Scientist: The target is thiamine biosynthesis protein ThiS: MNPPVDTSTHTPAHAPVTVSVNGEPREVAPGTALDALVGTLTEAHSGVAAALNETVVPRAQWPLTPLAEGDRVEVLTAVQGG

The starting antibody Fv, numbered sequentially along each chain, is: VH: QVQLQESGPGLVKPSETLSLTCTVSGGSISGGNYRWGWIRQPPGKGLEWIGSIYYSGSTKYNPSLKSRVTISVDTSKNQFSLKMNSMTAADTAVYYCARIQLIIVGGDGGPLVRDLDYWGQGTLVTVSS VL: QSALTQPPSVSGAPGQRVAISCTGSSANVGARNNVHWYQQLPRTAPKLLIYGNSYRASGVPDRFSGSQSGTSASLVITGLQPEDEADYFCQSYDSSSRRLVFGTGTKVTVL

Co-folded model of the target and the binder:
């Protein structure tokens, strides 16, 4: 079943998306991926990890992981593996 | 070696506010992938997580207690604190502070764990008229 | 109320094996929600024993081991010693309520 198509003559407004980062609210542009968000917080190329909604996202998947309204992101620095 | 120590009154009257402080020594409260938590244990019963705070001030609370709990941090004193309003006899418990470690196990993309790797000795808080 | 259920007690003679179960739900025990174990000796604070299902904390003897399968986890003590007489709690993160949750606790008695 397909959703209804909006036939209005106006371009829909693109509202900012609100996520949380380490518990703090943050607004991002629609379509922002996880790599861009993490890049605003740290310039580190290694030793950084991210979880989205309690699930760790592998680094290679960050550019492929768009953020949605209400997403919860945790950014971990100086990460150690067990 | 990181050590945590609770301090505060052991007796609180009903309807009053509990105020506890946890002092961290042998390590810094700032930085790292840690949250700083409060846990309680009624006598002879199990453990209940009250809430936690990141050193930046960001808090998480147990939803069942959120309306009466405030956790705060003072990084200059290497301390974090608990205030709990409207105390009743049901709040009688040993109160612990603890460090909550956030780590990833099993390599990149592995699960995020949240374990309590250092605990204070605990302080008994009795609510009595 | 507790989200993780443990047997109230288990017992064994010195040298024997005991196992403690920790049963949860898909929201708190599974591939994404690891289980941690704490030992609480009488009148003391809990001490981390096992984290991430099966990793021993520093200084914990090999006779303590942990595992997880489905929505349950297990702590096994082999070569039971009198000093192991304590309460044992499991703990995890509950994704649906976004809180740390503890098991109901198990008293281990050494006969």

Colleague: All structures and outcomes here come from computer predictions, not measurements.

Scientist: With glycine in place of light Arg98, is predicted binding stronger or weaker?

Colleague: Weaker. Arg98 rests against target Arg72 despite their like charges, so that packing may matter, but the candidate has no reliable pose to show why.

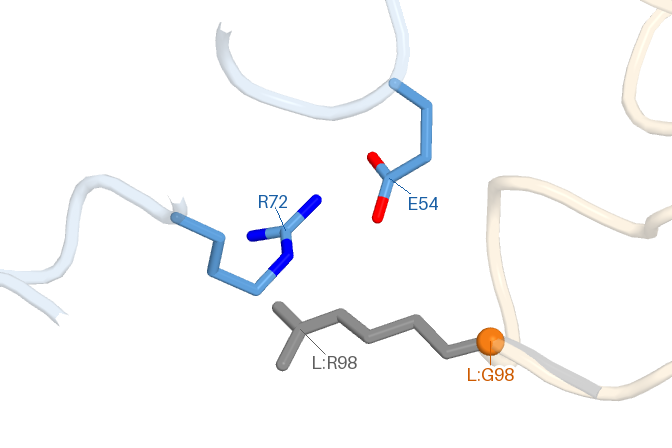
Glycine at light 98, overlaid on the earlier pose near Glu54 and Arg72, with the old side chain gray, the new orange and the target blue. Here and below, any dashes link polar atoms that lie close in one sampled model; only those that persist from model to model count as bonds in the text.

Scientist: If the binder carries serine in place of heavy Asn33 and glutamate in place of light Tyr93, does predicted binding strengthen?

Colleague: No, it weakens, and the pose becomes uncertain. Asn33 hydrogen-bonds to target Thr77's backbone, and Tyr93 to target Glu54, which glutamate might repel. Either mutation could be responsible.

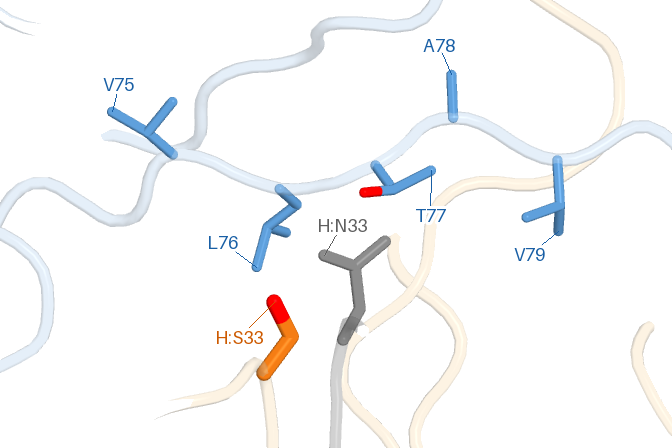
Serine at heavy 33, near Leu76 and Thr77.

Scientist: Good or bad for binding: leucine in place of heavy Gly32?

Colleague: Good, by prediction. Glycine makes no steady contact, whereas leucine meets target Leu76, plausibly burying hydrophobic surface. Heavy Tyr54 also gains a hydrogen bond to target Asn22, and heavy Arg35 a salt bridge to Glu74. This becomes the best design so far.

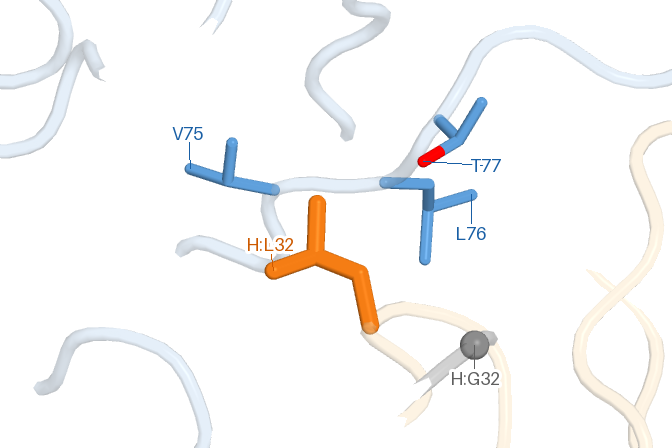
Leucine at heavy 32, near Val75 and Leu76.

Scientist: With glutamine in place of heavy Ile104 and histidine in place of heavy Arg114, is the binder less sticky?

Colleague: No, it is predicted to be about equally sticky. The pose shifts: position 104 leaves target Leu76 but gains backbone hydrogen bonds with Thr77 and Val79, while histidine loses arginine's salt bridge to target Glu74. Gains may offset losses, and neither mutation stays.

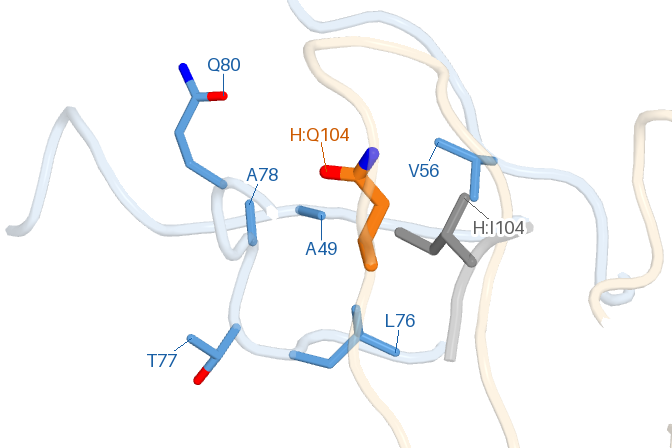
Glutamine at heavy 104, near Val56, Leu76 and Thr77.

Scientist: Stronger or weaker with histidine in place of heavy Asn33 and serine in place of heavy Asp108?

Colleague: Weaker in the prediction, without a dependable pose. Asn33 fits against target Leu76 and Thr77, and Asp108 against target Pro58. I can't separate the mutations' effects.

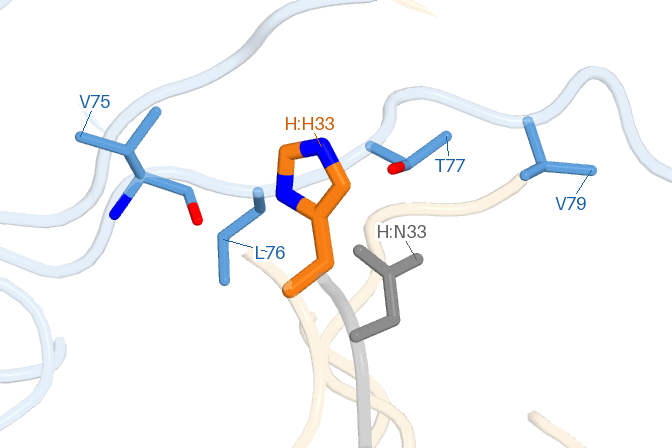
Histidine at heavy 33, near Leu76 and Thr77.

Scientist: Would proline in place of heavy Gly109 strengthen binding?

Colleague: No, predicted binding weakens. Glycine only grazes target Thr55 and Val56, and the candidate's placement is uncertain, so contacts don't explain it.

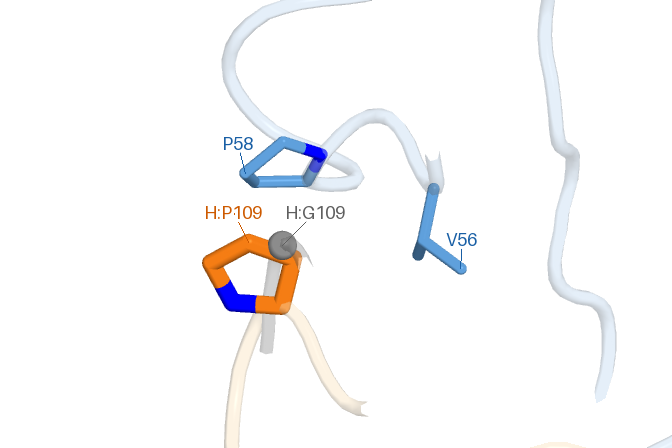
Proline at heavy 109, near Val56 and Pro58.

Scientist: Is lysine in place of heavy Ser56, with threonine in place of heavy Pro111, good or bad?

Colleague: Good for modelled binding. Lysine loses serine's hydrogen bond to target Glu24 but lies against it, with a complementary charge, and heavy Ser58 now hydrogen-bonds to that glutamate. Position 111 only brushes the target either way. Both carry forward, sharing the credit.

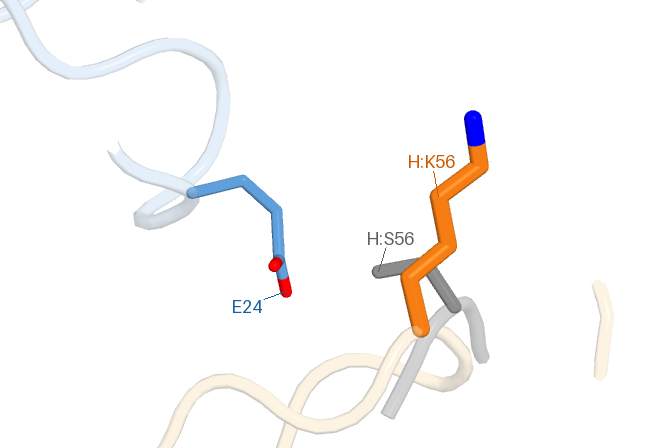
Lysine at heavy 56, beside Glu24.

Scientist: On this background, does proline in place of heavy Gly109 make the binder less sticky?

Colleague: No, it is predicted to be stickier, and proline stays. Its ring settles against target Val56 and Pro58, where glycine hardly reaches. Perhaps replacing nearby heavy Pro111 lets the loop accommodate it.

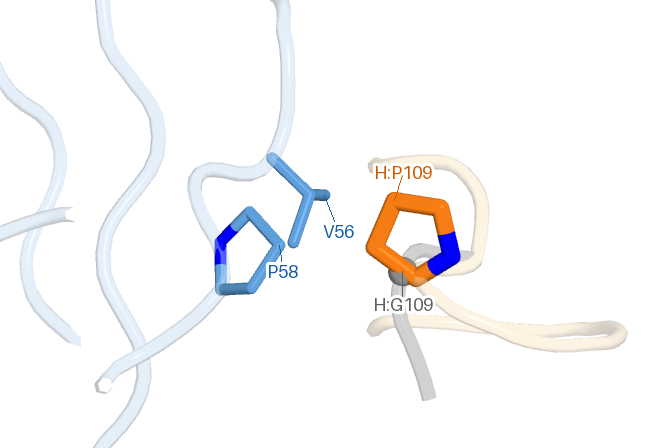
Proline at heavy 109, beside Val56 and Pro58.

Scientist: Which word fits binding with aspartate in place of heavy Gly110, stronger or weaker?

Colleague: Weaker, as computed. Aspartate turns a glancing contact with target Val56 into packing and backbone hydrogen bonding, but heavy Pro109 loses its hold on Val56 and Pro58, probably the greater cost.

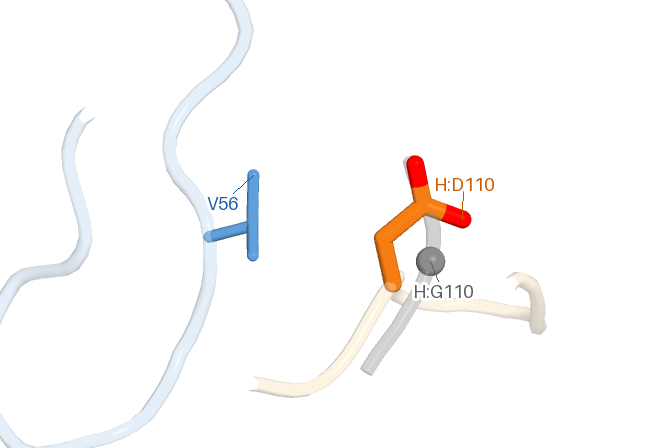
Aspartate at heavy 110, beside Val56.

Scientist: If the binder carries arginine in place of heavy Ser58, does binding strengthen?

Colleague: No, it is predicted to weaken greatly. Arginine reaches target Gly23 and Pro25 but gives up serine's hydrogen bonds to Glu24. Opposite charge apparently cannot replace that close fit.

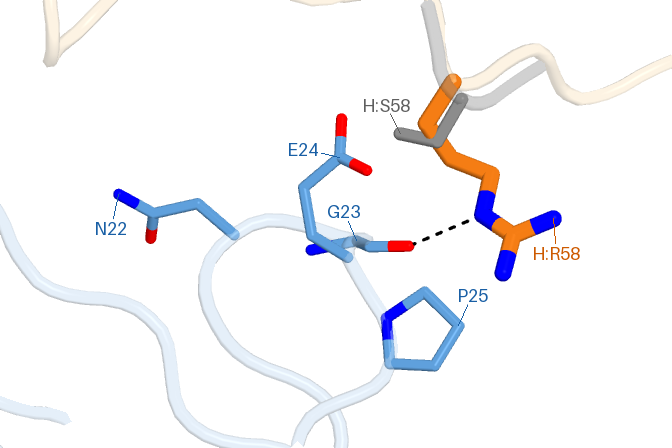
Arginine at heavy 58, near Gly23, Glu24 and Pro25.

Scientist: Good or bad: alanine in place of heavy Leu112?

Colleague: Very bad for predicted binding, with no trustworthy pose. Leucine covers target Glu74 and Leu76, and alanine is probably too short to fill that space.

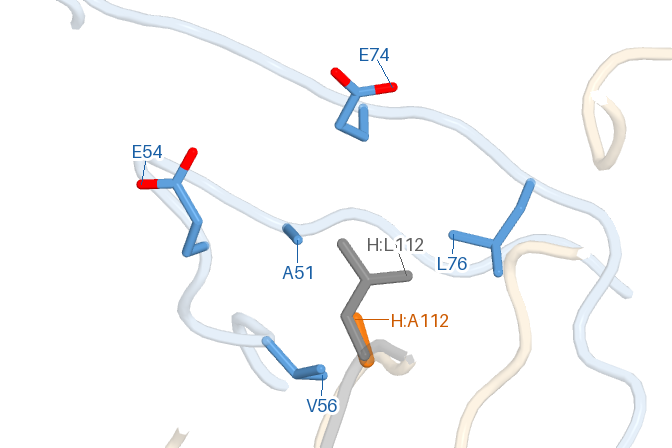
Alanine at heavy 112, near Glu74 and Leu76.

Scientist: Is the binder less sticky with arginine in place of heavy Gly57 and proline in place of heavy Ser58?

Colleague: Yes, far less in the prediction. Arginine forms a salt bridge with target Glu24, which glycine only skims. But proline, lacking a hydroxyl and backbone NH, loses serine's hydrogen bonds there, and heavy Tyr54 loses its bond to target Asn22. I suspect losing Ser58 again, though this candidate doesn't isolate it.

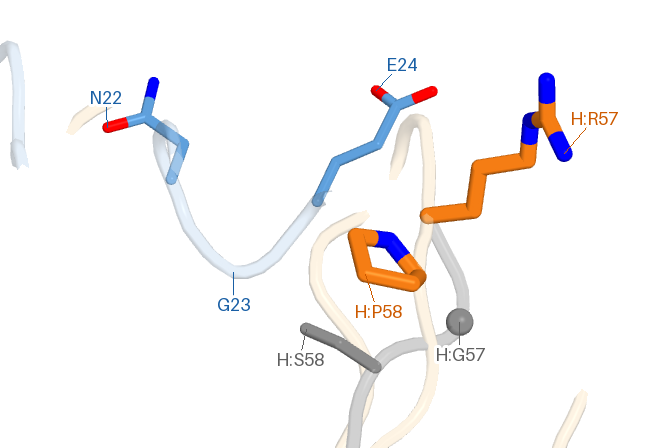
Arginine at heavy 57 and proline at heavy 58, near Asn22 and Glu24.

Scientist: Stronger or weaker with arginine in place of heavy Leu102 and isoleucine in place of heavy Asp115?

Colleague: Stronger, by prediction, making this the best design so far. Leucine scarcely touches the target. Arginine lies along target Leu76, hydrogen-bonds to Asn22 and Val75's backbone, and forms a salt bridge with Glu74, while heavy Arg35 loses its own. Position 115 has no steady contact either way, so arginine seems the likelier cause, though it is untested alone.

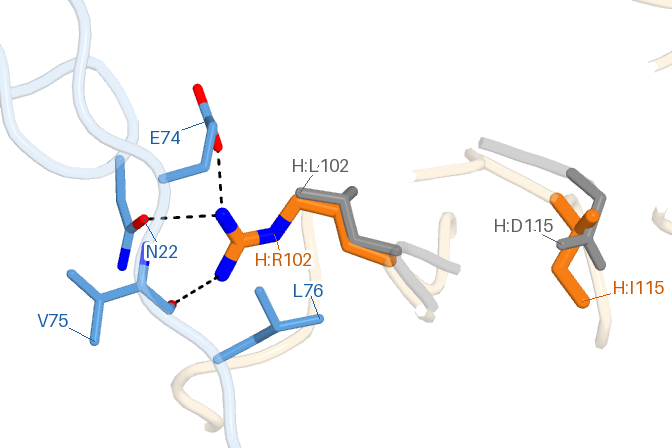
Arginine at heavy 102 and isoleucine at heavy 115, with target Asn22, Glu74 and Leu76.

Scientist: Would glycine in place of heavy Asn33 make binding stronger?

Colleague: No, modelled binding weakens. Asparagine's hydrogen bonds to target Thr77 disappear, and heavy Arg102 slips off target Leu76. The amide seems to anchor this patch.

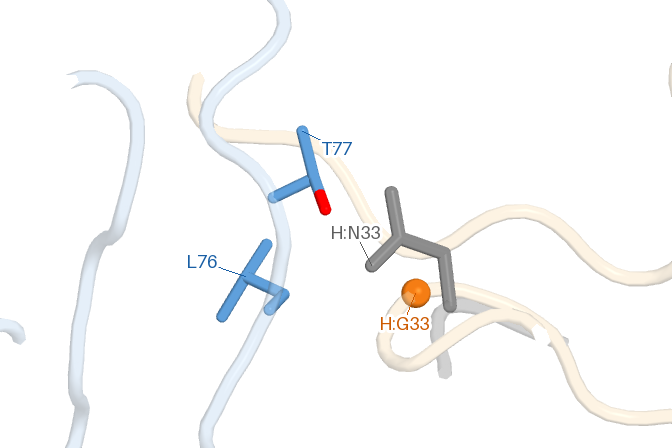
Glycine at heavy 33, near Leu76 and Thr77.

Scientist: Is arginine in place of heavy Lys56 good or bad?

Colleague: Neither; predicted binding is about equal. Both long, positive side chains lie against target Glu24, so lysine stays.

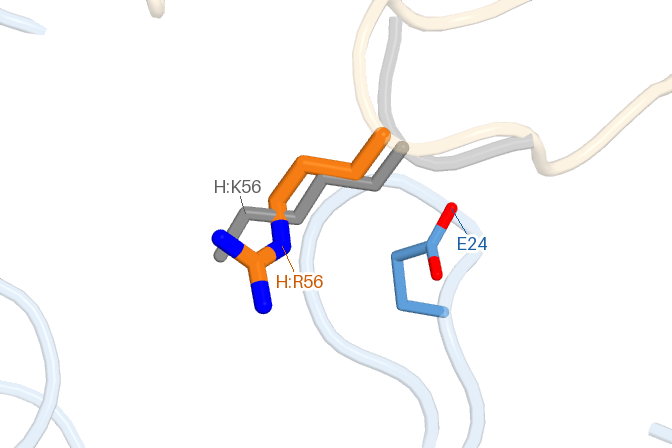
Arginine at heavy 56, beside Glu24.

Scientist: Which design is best overall?

Colleague: The one with heavy Leu32, Lys56, Arg102, Pro109, Thr111 and Ile115, which has a confidently modelled interface and is predicted to bind far better than the start: VH: QVQLQESGPGLVKPSETLSLTCTVSGGSISGLNYRWGWIRQPPGKGLEWIGSIYYKGSTKYNPSLKSRVTISVDTSKNQFSLKMNSMTAADTAVYYCARIQRIIVGGDPGTLVRILDYWGQGTLVTVSS VL: QSALTQPPSVSGAPGQRVAISCTGSSANVGARNNVHWYQQLPRTAPKLLIYGNSYRASGVPDRFSGSQSGTSASLVITGLQPEDEADYFCQSYDSSSRRLVFGTGTKVTVL

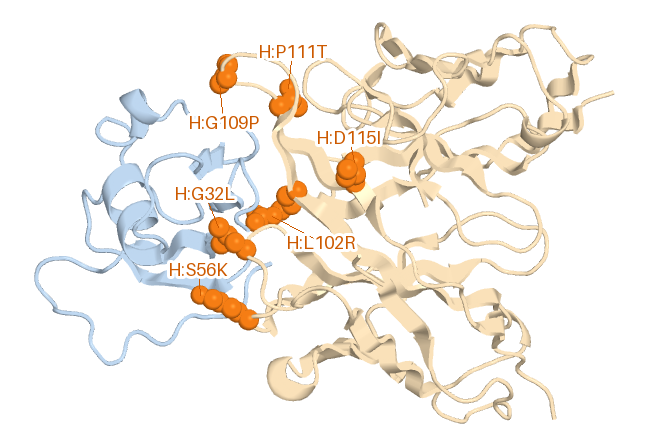
The final complex, with the target pale blue, the binder pale orange and mutated side chains as orange spheres.

Scientist: What does this target want from a binder?

Colleague: The predictions favor hydrophobic cover around target Leu76 from heavy Leu32, Ile104 and Leu112, and, in a suitable loop, heavy Pro109 against Val56 and Pro58. They favor close hydrogen bonding from heavy Asn33 to target Thr77, Tyr54 to Asn22, and Ser58 to Glu24. Long, positive side chains suit heavy 102 by target Glu74 and heavy 56 by Glu24, while heavy Arg114 pairs with target Glu54.

They argue against shrinking heavy Leu112 or light Arg98, replacing heavy Asn33 or Ser58, and adding contacts that displace a neighbor's, as aspartate at heavy 110 does.